User: The target is a DUF3783 domain-containing protein from Clostridium.

Target sequence: MLENKKCILAYGLDVVELMKLQQAKVKIIRVTEDMGKVLVKDILAGSTDKIASDKLPKNEKFVIFNNLSNMQMELAMALTTRILKKKPVLATVTETSLDWEFEYLIEHLLEEREWHKTNKGSAMRHEQE

Starting binder: NEEEELDDADNEELDSLIRRVLRLQERLEENKGDPEKRKEIEAEIEVLLKKMREWMIEHGRVPFQ

This is the structural model for those sequences.
Amino acid sequence: MLENKKCILAYGLDVVELMKLQQAKVKIIRVTEDMGKVLVKDILAGSTDKIASDKLPKNEKFVIFNNLSNMQMELAMALTTRILKKKPVLATVTETSLDWEFEYLIEHLLEEREWHKTNKGSAMRHEQE
Amino acid sequence: NEEEELDDADNEELDSLIRRVLRLQERLEENKGDPEKRKEIEAEIEVLLKKMREWMIEHGRVPFQ
């Protein structure tokens, strides 16, 4: 049900970036710093509860895809890459992450990024299958 | 210490793919009453989407789960 809502969760993007991302023709839900304690599923459902958090990063951009078709996702990723000067964190919402607080999801994604930098930067790209 | 930066050739390749997909999406809206034409346009989009996916993988732009 919530998993069927086709949308993009956008955190850290400015107004111009959000406007340009609308070329993907997919609903964009802007997540703000005061929504860190809101569950991902409640954000997707349109929750207006704002529960402040000190744990959300100020200088990172996240573009998180929910239930997009293949065409929507590929176009959205391409647009995001061209719109943003700094590489954002790209992710998808999963059945597991629906029950997480937004800040927990963000912390998880930052850990994933650091893990990939640490464990993959030395050899992974040369040994692709 | 940032991620890999894209050079001008990489940027132009991705821009070209985006423009072509966006134009084909406009053509889909122009042909709402023509299922056969829409099928042809969707097939062209599919080809471009595969190229976009390959580009994203090559440049480390795969979303986390």

Model: All structures and outcomes here are computed predictions, with no lab measurement behind them.

User: Does the binder with L14A, V21E and F64W retain, exceed or fall short of the starting design's binding?

Model: It is predicted to fall far short. Originally, binder L14 rests on target A78, T81 and R82, V21 on target L75, and F64 on a patch including target V89 and L109. The variant has no reliable pose, and no single mutation can be blamed.

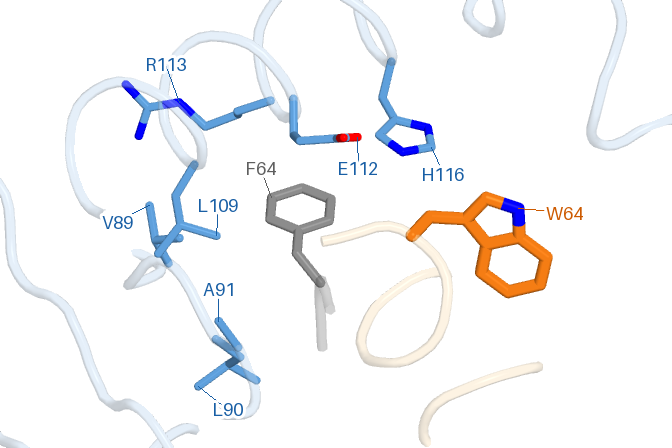
F64W laid onto the earlier pose near target V89 and L109, with the old side chain gray, the new orange and target residues blue. Here and below, any dashes link polar atoms that lie close in one sampled model; the text follows the consensus of the predictions, so the two can differ.

User: Is R61T likely to make the binder stickier?

Model: No, likely less sticky. Binder R61, in the tail loop, lies against target K87 despite their like charges. Threonine only grazes the target, and binder G60 loses its backbone hydrogen bond to K87, so arginine may help position the loop.

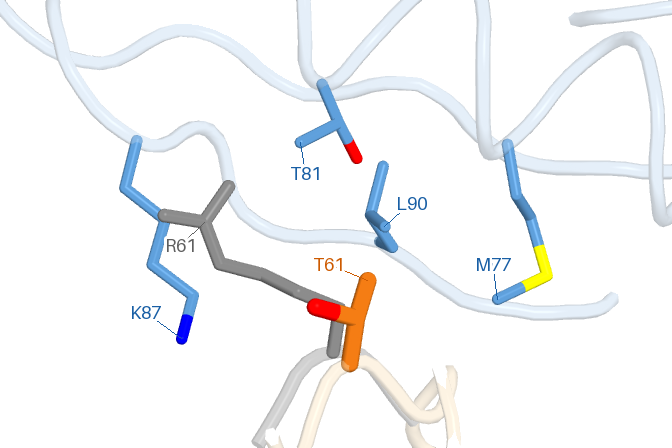
R61T with target M77, T81, K87 and L90.

User: Would F64L make binding worse or better?

Model: Worse, by prediction. Binder F64 touches target V89, L109, E112, R113 and H116, and its backbone hydrogen-bonds to target L90 and T92. Leucine moves toward target F65, M73 and M77, while binder Q65 takes over the L90 bond, suggesting the tail slips without the ring.

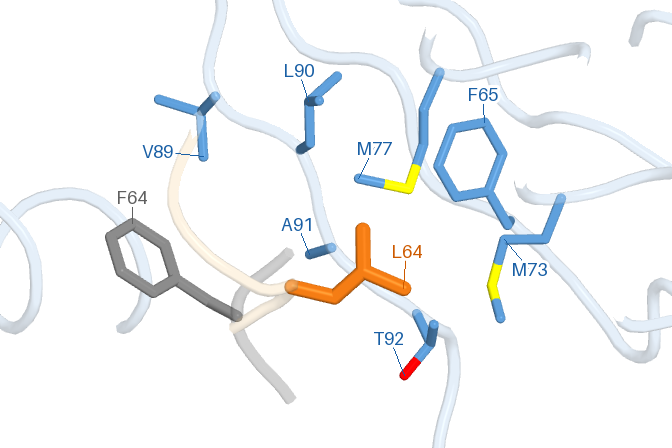
F64L with target F65, M73, M77 and L90.

User: Is the F64Y variant going to bind worse?

Model: No, it is predicted to bind better and becomes the current lead. Tyrosine keeps phenylalanine's contacts and backbone bonds. Its hydroxyl may suit the polar surroundings of target E112 and R113, though no new contact explains the gain.

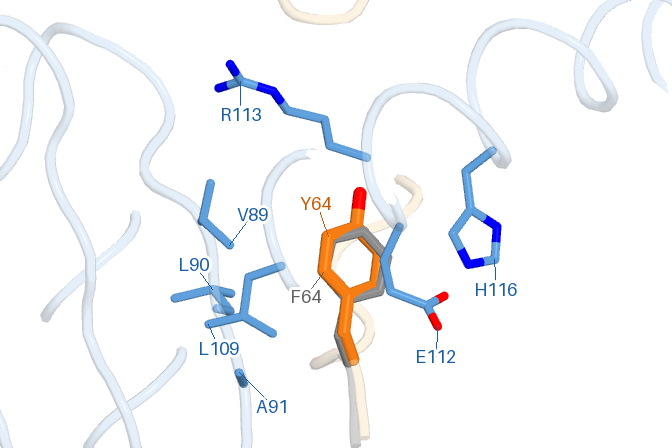
F64Y with target V89, L109, E112 and R113.

User: How does adding E3D, E46M and Y64R compare with the current lead?

Model: Predicted binding falls far short. The pose shifts and none of the new residues holds a steady contact. Binder E3 and E46 only brush the target beforehand, so losing Y64's packing and backbone bonds is the likeliest cause, though it isn't isolated.

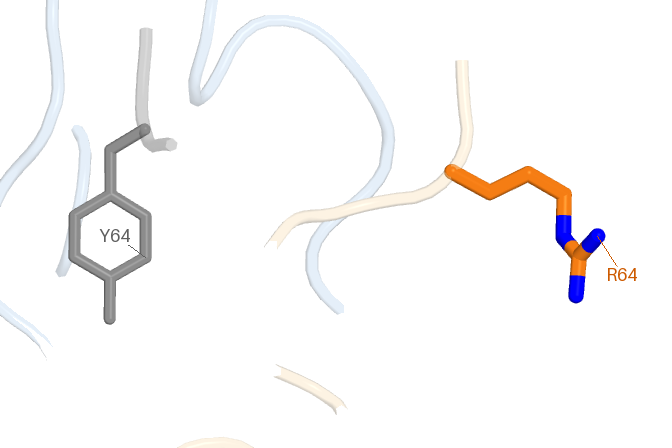
Y64R with the old binder laid onto the new pose and no target residue close enough to draw.

User: Would L14P make it stickier?

Model: No, likely far less sticky. Leucine in the binder's first helix covers target A78, T81 and R82, while proline just skims T81. Binder N11 also lets go of R82, consistent with proline distorting the helix.

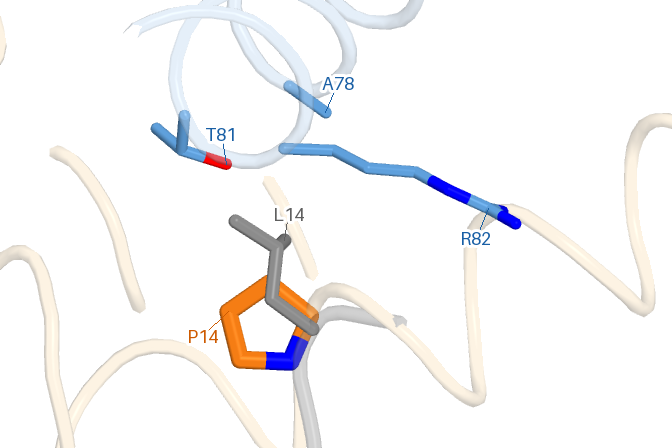
L14P with target A78, T81 and R82.

User: Hypothetically, is N11A worse or better for binding?

Model: Better, the prediction says, so it joins the current lead. Binder N11 hydrogen-bonds to target R82, whereas alanine hardly reaches it. The contacts don't explain the gain, but alanine's strong helix preference may steady the first helix.

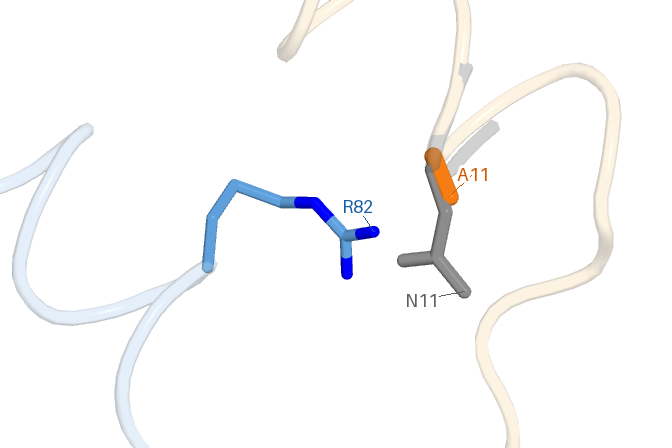
N11A beside target R82.

User: Is A11D going to bind worse?

Model: Yes, far worse in the model. Aspartate might seem a natural partner for target R82, but it loses even alanine's faint contact. Its low helix preference may contribute, though the contacts don't account for so large a drop.

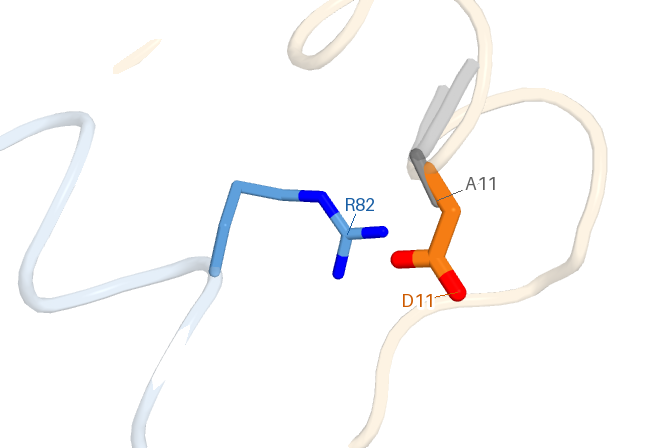
A11D beside target R82.

User: Does L49F retain, exceed or fall short of the current lead's binding?

Model: It is predicted to retain it. In the binder's second helix, L49 touches target M71, and phenylalanine also reaches target L75. This hydrophobic surface accepts the ring without clear benefit, so the current lead stands.

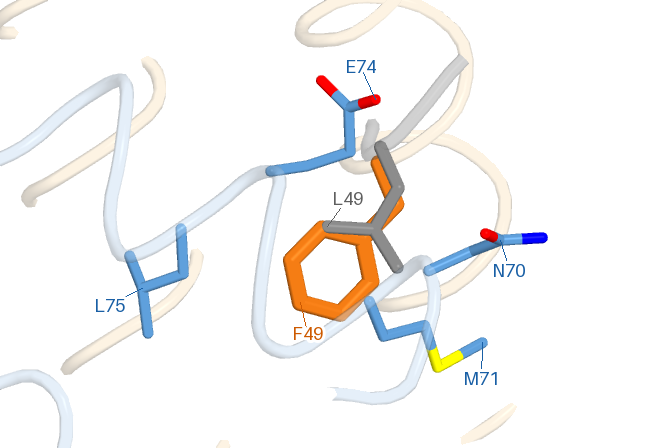
L49F with target M71, E74 and L75.

User: Is L14I likely to make the binder stickier?

Model: No, likely much less sticky. Isoleucine keeps target A78 but loses T81 and R82. It is as hydrophobic as leucine but branches closer to the backbone, so shape appears to matter here.

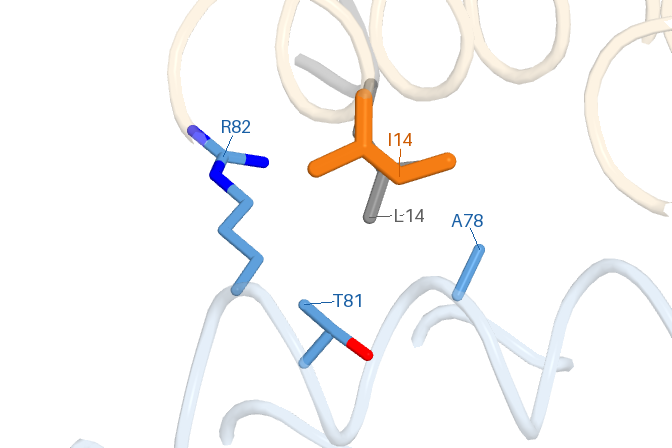
L14I with target A78, T81 and R82.

User: Would A11F, R61K and Y64F together be worse or better?

Model: Much worse, as modelled. Binder F11 gains packing on target R82, but the pose shifts: K61 touches target T81 instead of K87, F64 leaves its patch for target M77, and binder L14 loses its contacts. The blame can't be assigned to one mutation.

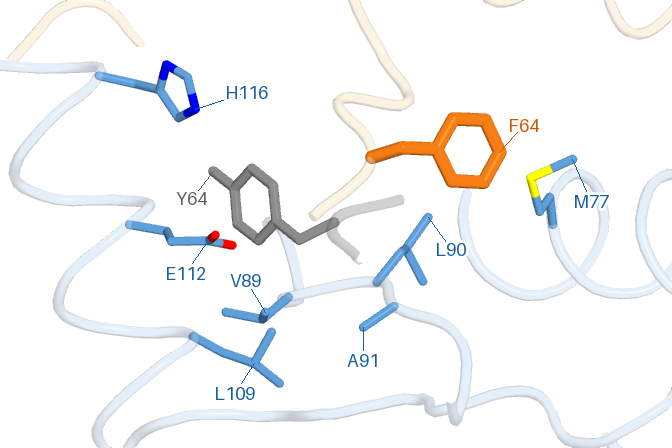
Y64F with target M77, V89, L109 and E112.

User: Will a variant with I45R, R61Y and Y64F bind worse?

Model: Yes, it is expected to. Binder R45 touches target M71 as isoleucine does, and Y61 lies on target T81, K87 and L90. F64 keeps the backbone bonds but loses target L109. Undoing the earlier tyrosine gain probably contributes, as may a charge beside hydrophobic M71.

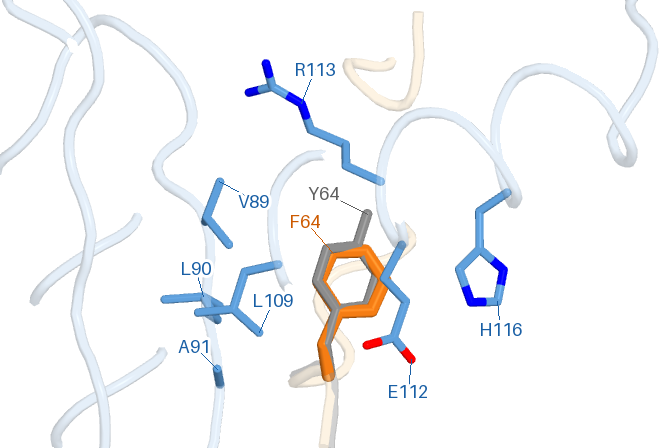
Y64F with target V89, L109, E112 and R113.

User: How does L14H measure up to the current lead?

Model: It falls far short in the prediction. Histidine keeps target A78 and T81 but loses R82. Like proline and isoleucine, it seems unable to reproduce leucine's fit across this site.

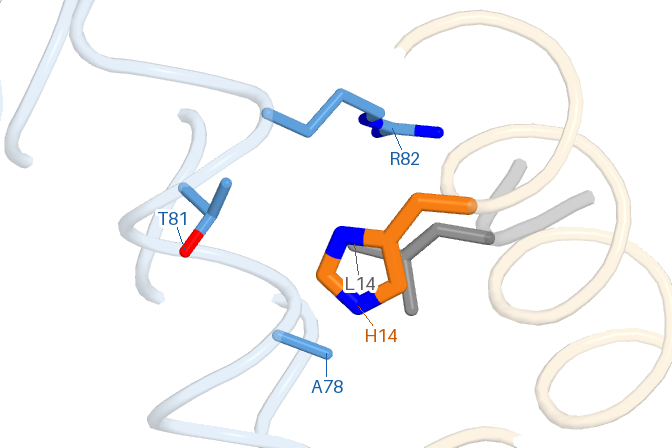
L14H with target A78, T81 and R82.

User: Should L22F make it stickier?

Model: No, likely unchanged. Binder L22 rests on target L75, and phenylalanine adds target Q23 and L79. The wider contact brings no clear gain and isn't carried forward.

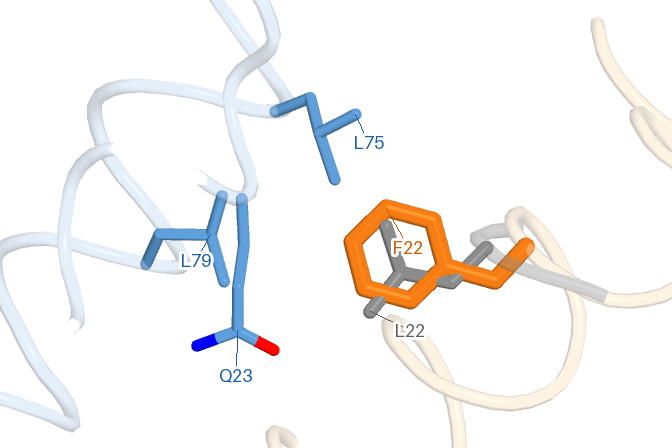
L22F with target Q23, L75 and L79.

User: Would A11Y, K50E and R53H make binding worse or better?

Model: Worse, by prediction. Binder Y11 leans on target R82, and position 50 has no steady contact either way. H53 swaps arginine's salt bridge with target E74 for a hydrogen bond, a plausible cost that this step doesn't isolate.

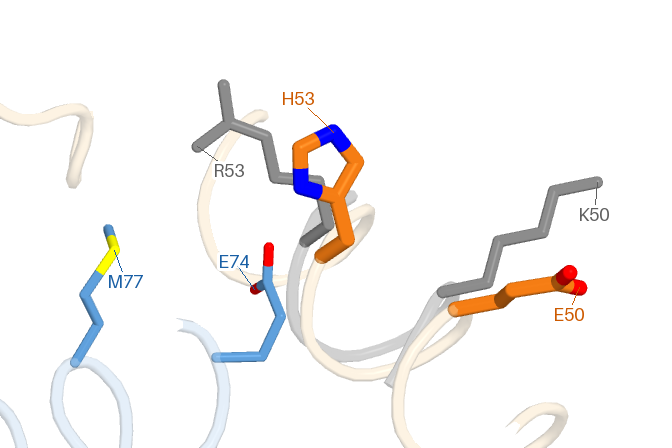
R53H and K50E with target E74 and M77.

User: Is M56L going to bind worse?

Model: No, about equally in the model. Binder M56 sits on target M77 and A78, and leucine on target E74 and M77. It looks like an even hydrophobic trade, and the current lead stays.

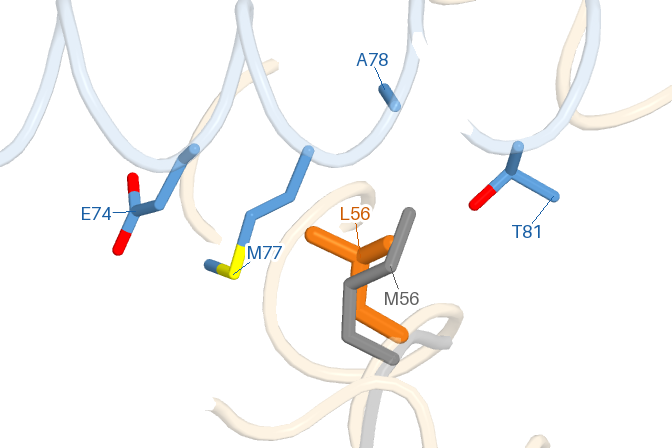
M56L with target E74, M77, A78 and T81.

User: Does R61E retain, exceed or fall short of the current lead's binding?

Model: It is predicted to fall far short. Although opposite in charge to target K87, glutamate forms no salt bridge and scarcely meets the target. Binder G60 loses its bond to K87, as with threonine, and binder Y64 loses target L109. Arginine's reach and packing seem to outweigh charge matching.

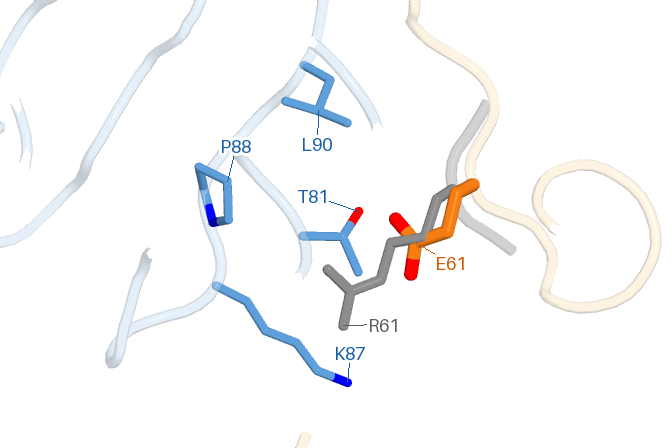
R61E with target T81, K87, P88 and L90.

User: Are L6I, L49F and M56L together likely to make it stickier?

Model: Yes, likely stickier, and all three enter the current lead. Binder F49 extends from target M71 to E74 and L75, and L56 adds target E74 to M77 and A78. Position 6 merely trades a glancing contact with target R82 for one with T81. Binder E4, R61 and Y64 also gain contacts. L49F and M56L are each neutral alone, so the gain may come from their pairing, from L6I, or both.

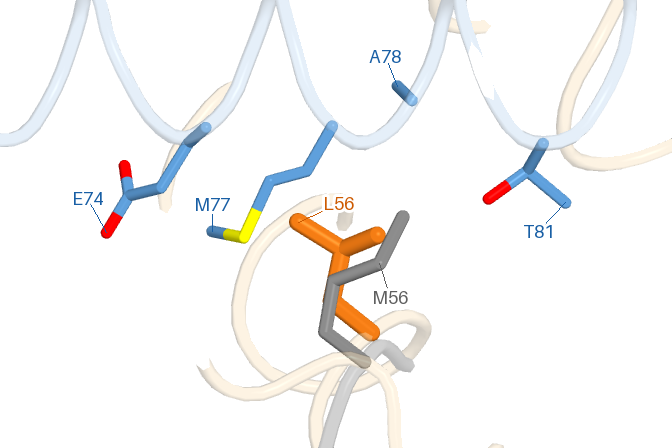
M56L with target E74, M77, A78 and T81.

User: Would D15A, M52T and Q65E be worse or better?

Model: Worse, according to the prediction. Binder A15 loses aspartate's salt bridge to target R82, and T52 gives up most of methionine's packing on target L75 and A78. E65 still hydrogen-bonds to target T92, now through backbone. Either loss could matter, but their effects aren't separated.

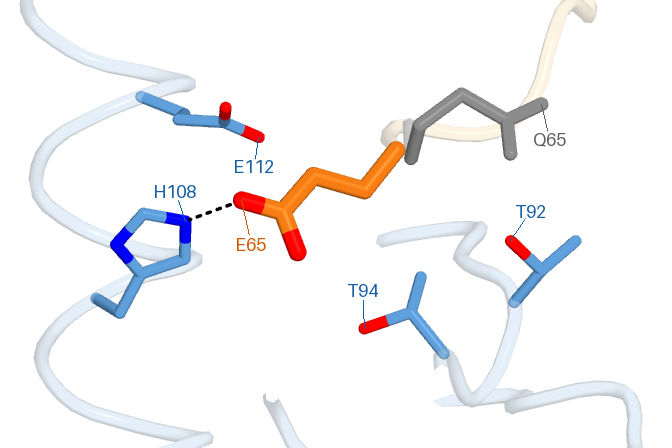
Q65E with target T92, T94, H108 and E112.

User: Which design is best overall, and what does this target want?

Model: The best carries L6I, N11A, L49F, M56L and F64Y, and is predicted to bind far better than the start, with a confidently modelled interface.

Final binder: NEEEEIDDADAEELDSLIRRVLRLQERLEENKGDPEKRKEIEAEIEVLFKKMREWLIEHGRVPYQ

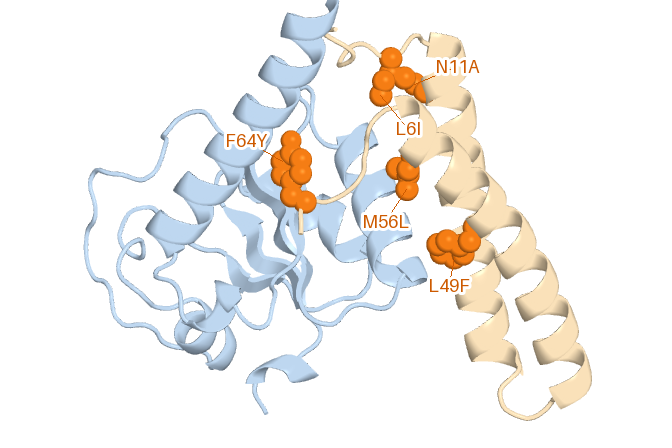
The final complex, with the target pale blue, the binder pale orange and side chains that differ from the start as orange spheres.

The predictions favor a hydrophobic face against the target helix from M71 to R82, formed by binder L14, I18, V21, L22, I45, F49, M52, W55 and L56. Position 14 wants leucine, while 22, 49 and 56 tolerate the hydrophobic swaps tried. Alanine is preferred at 11. Salt bridges from binder D15 to target R82 and binder R53 to target E74 look worth keeping, though neither is tested alone.

In the binder's tail, the predictions favor arginine at 61 and tyrosine at 64, with its backbone paired to target L90 and T92. They argue against proline, isoleucine or histidine at 14, a non-aromatic residue at 64, threonine at 61, and acids at 11 or 61, however inviting the target's nearby positive charges look.